# Mutational analysis of a minibinder against an activator of Hsp90 ATPase homologue domain

The target is an Activator of Hsp90 ATPase homologue 1/2-like C-terminal domain-containing protein from Actinomycetota.

Target sequence: MTVGRSKDAGWMIGVSETVASPVATVWDFMLSQDGLATWLGGDVTLQPEKGAPYETADGTTGEVRGFREHDRVRLTWRPKDRAHESTIQFTVSAKGNKGDKTTLRFHQERLTGPEEREAQRVHWRGVLDTIVHKLGNRD

Starting minibinder: MLTIEEVLELARKKFDKLKKYFKEKNGVEFSSDAEFYINNDDDEPHVYVLDKKSDNVLRIPLDDFIKIIESL

All structures and binding outcomes below are computational predictions, and none has been measured experimentally.

## 1. Mutant K52->Y/R59->H

The predicted affinity of K52->Y/R59->H is lower than that of the baseline, here the starting design. In the baseline, binder loop residue K52 forms a salt bridge with target E17. R59, on the binder's third strand, pairs with target E109 while lying against the like-charged R74. The mutant cannot be placed reliably. Removing both positive charges is a plausible cause, though their effects cannot be separated.

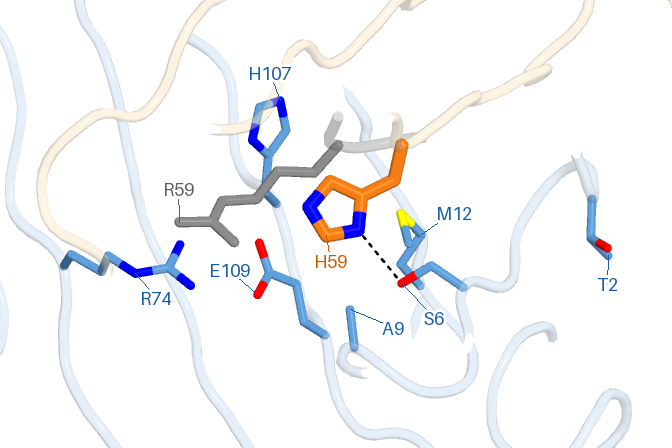
R59->H near target M12, R74, H107 and E109, with the old side chain in gray, the new one in orange and target residues in blue. The close-ups each come from a single predicted structure, whose polar contacts are dashed; the discussion ignores those that don't recur across predictions.

## 2. Mutant N26->Y/D55->S

The computed effect of N26->Y/D55->S on binding is flat, so the baseline stands. Binder position 26, in the first helix, only grazes the target with either side chain. On the third strand, D55 forms salt bridges with target R121 and R125. Serine gives these up but keeps the backbone pairing with target G14 and adds a hydrogen bond to that backbone, which may compensate.

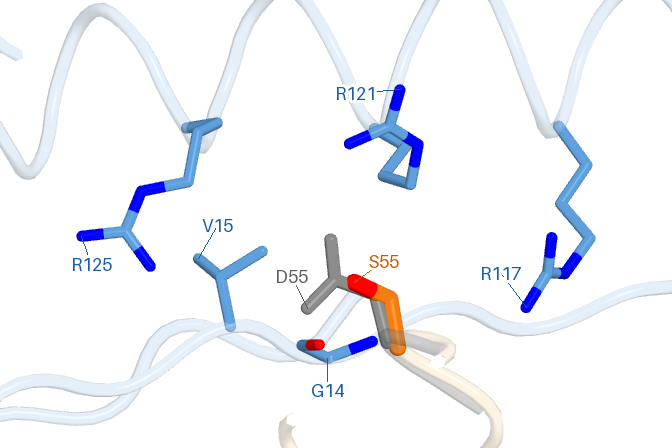
D55->S with target G14, V15, R117, R121 and R125.

## 3. Mutant V28->Y/N39->I

V28->Y/N39->I looks like a better binder in the prediction and becomes the baseline. Binder loop residue V28 has no lasting contact, whereas tyrosine reaches target W11 and hydrogen-bonds to the backbone of M12. On the first strand, isoleucine retains asparagine's contact with target R72 and adds T91. The pose shifts, and binder L50 leaves target R105. Added nonpolar contact may explain the gain, but neither mutation is tested alone.

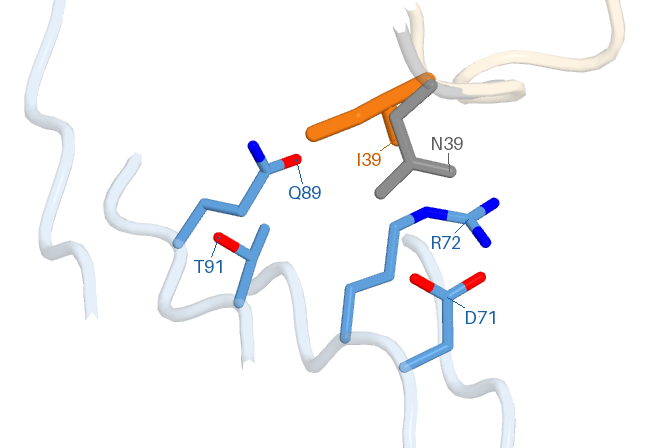
N39->I with target D71, R72, Q89 and T91.

## 4. Mutant L8->I/Y28->D

Against the target, L8->I/Y28->D is predicted to perform on a par with the baseline and is not adopted. Binder position 8, in the first helix, stays clear of the interface. Aspartate at 28 loses the tyrosine's contacts with target W11 and M12, and the bridge from binder K52 to target E17 also disappears. These contacts seem dispensable, hinting that I39 matters more in the preceding gain.

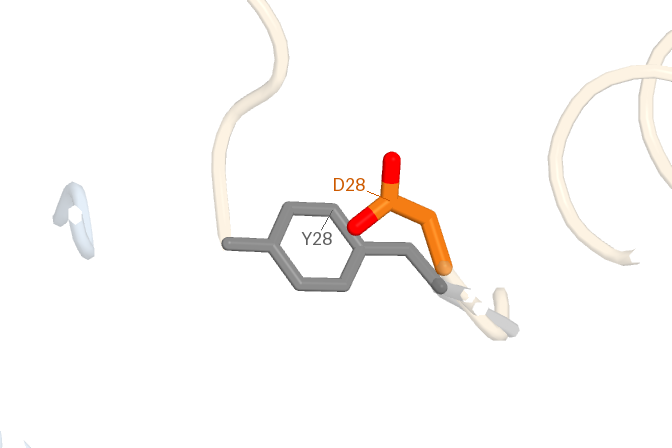
Y28->D, with the old binder laid onto the new pose and no target residue close enough to draw.

## 5. Mutant D41->W/D55->Y

D41->W/D55->Y is a heavy loser for predicted binding and is discarded. In the baseline, binder loop residue D41 only brushes target R72, while D55 sits against G14, V15, R121 and R125 of the target. No dependable pose emerges for the mutant. Because serine is tolerated at 55, crowding by tyrosine seems likelier than the loss of that charge alone, although the tryptophan could equally be responsible.

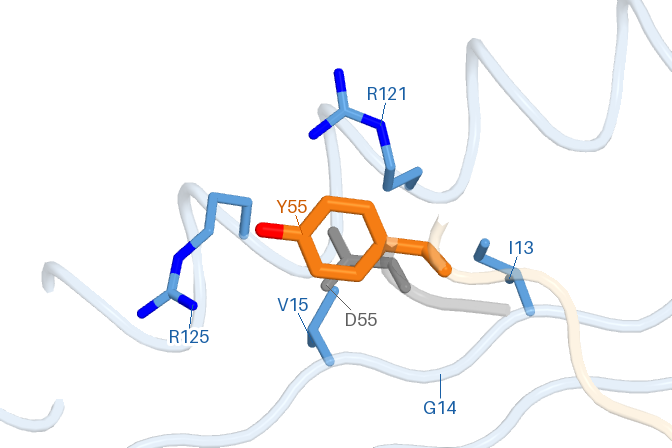
D55->Y with target I13, G14, V15, R121 and R125.

## 6. Mutant R59->E

In the model, R59->E is a large setback, and arginine is retained. Binder R59 rests on target H107 and bridges to E109, with R74 nearby. Glutamate might seem a suitable partner for R74, yet the mutant has no trustworthy pose. The charge reversal presumably replaces attraction to target E109 with repulsion, and the shorter side chain offers less surface for packing.

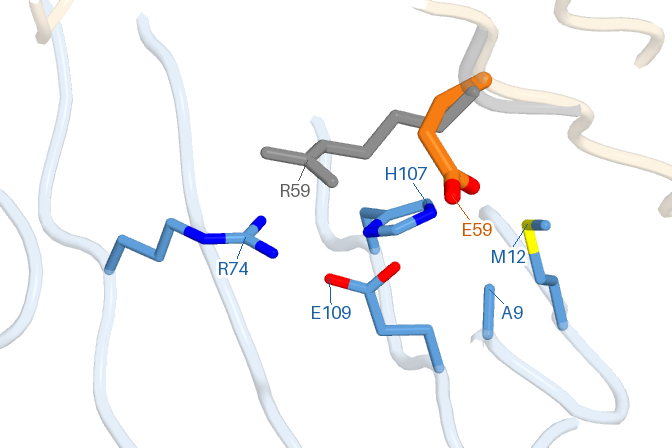
R59->E laid onto the earlier design's pose, with target A9, M12, R74, H107 and E109.

## 7. Mutant Y37->F

Y37->F has lower predicted affinity than the baseline and is rejected. Both rings, on the binder's first strand, lie against target R105, and binder D41 even gains contact with target R72. The contacts therefore do not explain the decline. One possibility is that phenylalanine, lacking the hydroxyl, is a smaller and less electron-rich partner for arginine.

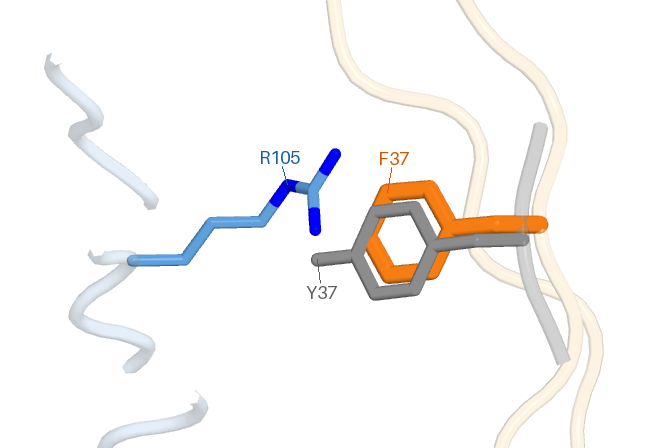
Y37->F beside target R105.

## 8. Mutant E35->A

The computed outcome of E35->A is negative for binding, leaving the baseline unchanged. E35, on the binder's first strand, forms a salt bridge with target R105. Alanine has neither the charge nor the reach for this, and the mutant's placement becomes uncertain. This single mutation suggests that the ion pair helps to anchor the binder.

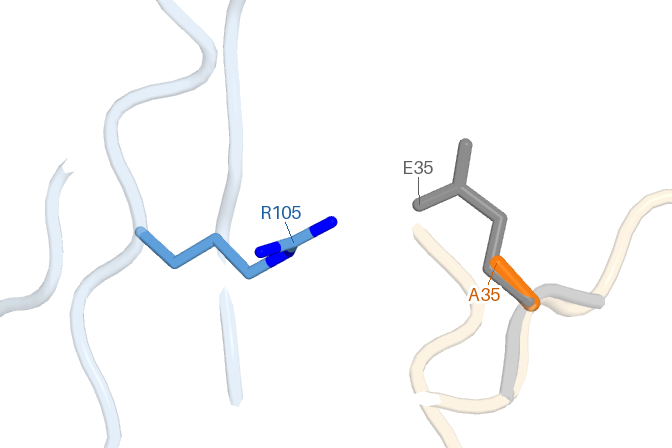
E35->A laid onto the earlier design's pose, beside target R105.

## 9. Mutant N26->Y/D42->E

N26->Y/D42->E looks like a stronger binder in the model, and both mutations are carried forward. Neither original residue holds a persistent contact in the baseline. Tyrosine at 26 now lies against target R5, while glutamate in the binder loop at 42 forms salt bridges with target K50, R65 and R74. Neighbouring binder D41 also meets target R74. Glutamate's extra methylene probably brings the charge within reach of this basic cluster, though the gain belongs to the pair.

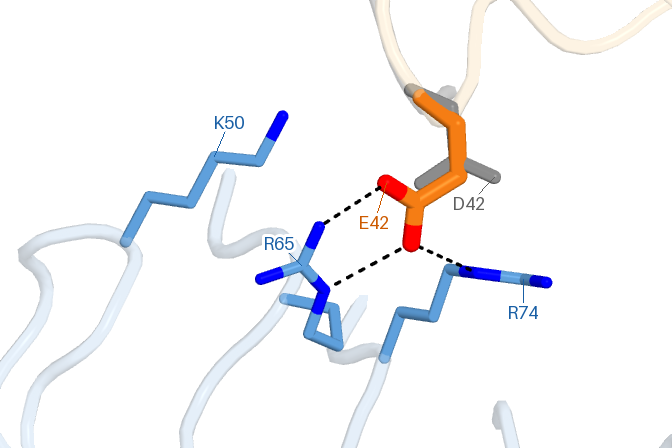
D42->E with target K50, R65 and R74.

## 10. Mutant E24->R/E35->Q

Against the target, E24->R/E35->Q is expected to perform far worse than the baseline and is dropped. Binder position 24, in the first helix, makes no sustained contact in either form. Glutamine at 35 preserves glutamate's size but only skims target R105. Binder D41 also loses its bridge to target R74, and binder R59 leaves target H107. Together with the alanine result, this points to a need for charge at 35, although R24 may contribute.

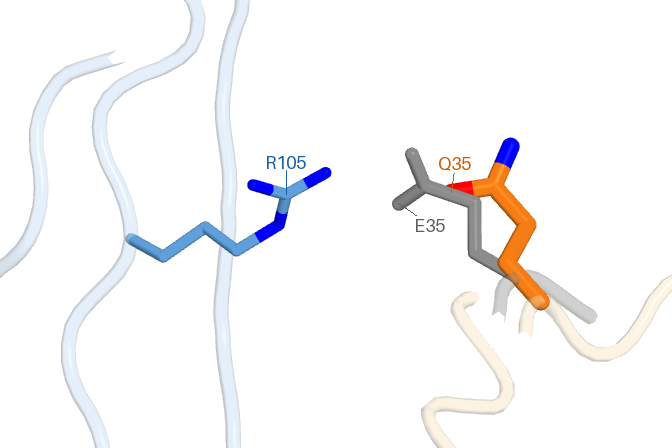
E35->Q beside target R105.

## 11. Mutant K52->Q/R59->N

K52->Q/R59->N loses heavily in predicted binding, so the baseline holds. Binder Q52 trades the bridge with target E17 for hydrogen bonds to K95 and T103. Binder N59 still touches target M12 and E109, but a hydrogen bond replaces the salt bridge and contact with H107 is lost. The pose shifts, pulling binder E35 and Y37 off target R105. The new polar contacts apparently cannot offset these losses, for which either mutation may be responsible.

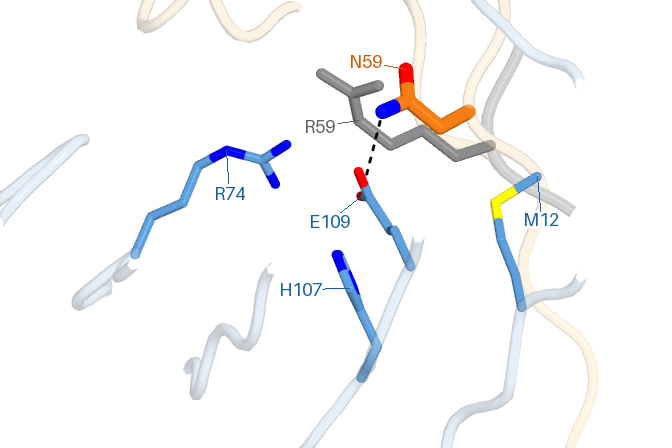
R59->N with target M12, R74, H107 and E109.

## 12. Mutant G27->Q/L58->W

G27->Q/L58->W amounts to a predicted setback and is not kept. Binder loop position 27 remains marginal, near the target's N-terminus. On the third strand, L58 scarcely meets target M12, whereas tryptophan lies against R5 and S6. The binder moves, gaining contact between its Y37 and target H107 but losing the bridge from its E42 to target K50. The added bulk may draw it away from a more favorable position.

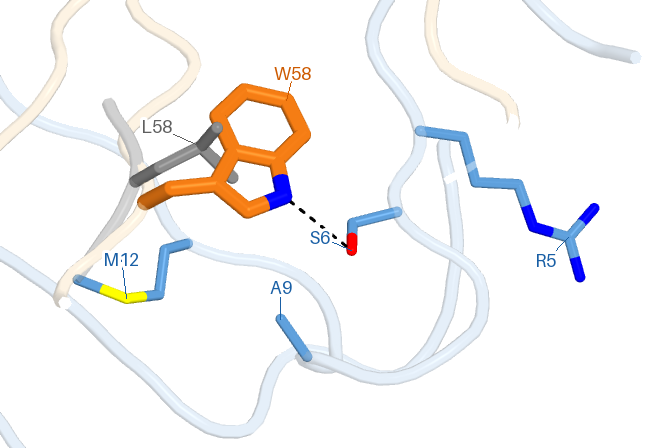
L58->W with target R5, S6, A9 and M12.

## 13. Mutant Y26->M

Predicted affinity for Y26->M falls below the baseline, and tyrosine stays. The binder's ring rests against target R5, while methionine makes only glancing contact with V3, G4 and R5. A flat aromatic face probably suits this arginine better than a flexible chain. The benefit may depend on context, since tyrosine hardly engages the target in mutant 2.

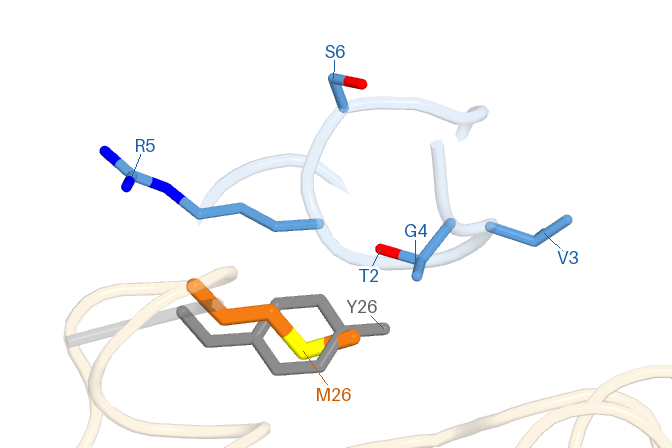
Y26->M with target T2, V3, G4, R5 and S6.

## 14. Mutant L50->E/L58->Y

The computed result for L50->E/L58->Y is strongly negative for binding, and neither mutation is retained. L50, on the binder's second strand, lies against target G14 and R105. Glutamate adds a salt bridge with target R105 and hydrogen bonds to S16, while binder Y58 reaches target V3. However, the pose shifts, separating binder I39 from target R72 and breaking the bridge from binder D41 to target R74. Partly burying a charge may be costly, as may a large ring at 58.

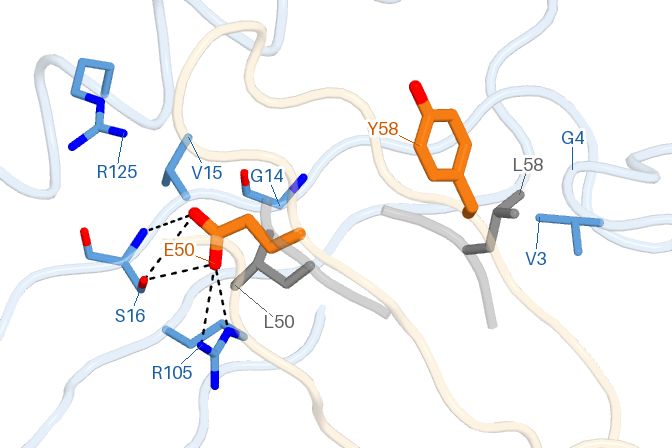
L50->E/L58->Y with target V3, G4, G14, V15, S16, R105 and R125.

## 15. Mutant Y37->W

Y37->W appears in the prediction to be a better binder and becomes the baseline. Binder Y37 contacts target R105, whereas tryptophan spans both R105 and H107. In the adjusted pose, binder E35 gains a hydrogen bond to target S16 and binder I39 reaches target Q89, although binder Y28 loses its bond to target M12. The order of tryptophan, tyrosine and phenylalanine suggests that this site rewards a broad, electron-rich ring.

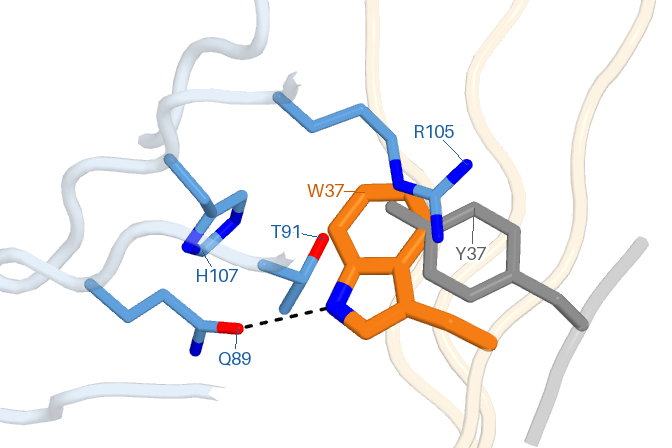
Y37->W with target Q89, T91, R105 and H107.

## 16. Mutant D55->S/N56->D

Against the target, D55->S/N56->D is modelled as level with the baseline and is not adopted. Serine at 55 again gives up the bridges to target R121 and R125 while preserving the backbone pairing with G14. At the next strand position, aspartate turns a hydrogen bond with target R117 into a salt bridge but loses contact with V3. These gains and losses may roughly cancel.

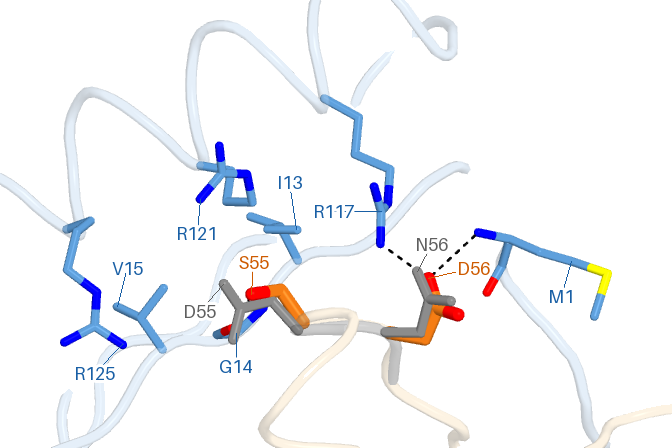
D55->S/N56->D with target I13, G14, V15, R117, R121 and R125.

## The resulting design and the target's preferences

The best design is mutant 15, which carries N26->Y/V28->Y/Y37->W/N39->I/D42->E relative to the start. It is predicted to bind far better than the starting design, with a confidently modelled interface.

Final minibinder: MLTIEEVLELARKKFDKLKKYFKEKYGYEFSSDAEFWIINDEDEPHVYVLDKKSDNVLRIPLDDFIKIIESL

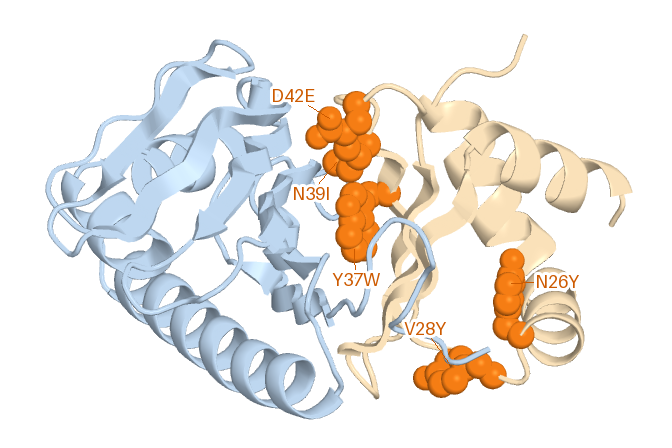
The whole final complex, with the target in pale blue, the binder in pale orange and side chains that differ from the start as orange spheres.

The predictions favor a binder that meets the target's basic sheet surface with well-placed acids and broad packing groups. The clearest preferences are glutamate at binder position 35, paired with target R105, and tryptophan at 37, covering target R105 and H107. Binder E42, facing target K50, R65 and R74, and binder I39, against target R72 and Q89, also appear favorable, though each is introduced with a second mutation.

Arginine is favored at binder position 59. Every mutant replacing it fares worse, even though in the final model it lies against target A9 and M12 without its earlier bridge to E109. Position 55 pairs with the target G14 backbone and appears to accept either aspartate or serine. Near the target's N-terminus, tyrosine is preferred to methionine at binder position 26, while 28 seems more permissive.

The predictions argue against neutralizing position 35, reversing the charge at 59 or reducing the ring at 37 to phenylalanine. On the weaker evidence of double mutants, they also disfavor large aromatics at 41, 55 and 58, an acid at 50, and new contacts that come at the cost of displacing established ones.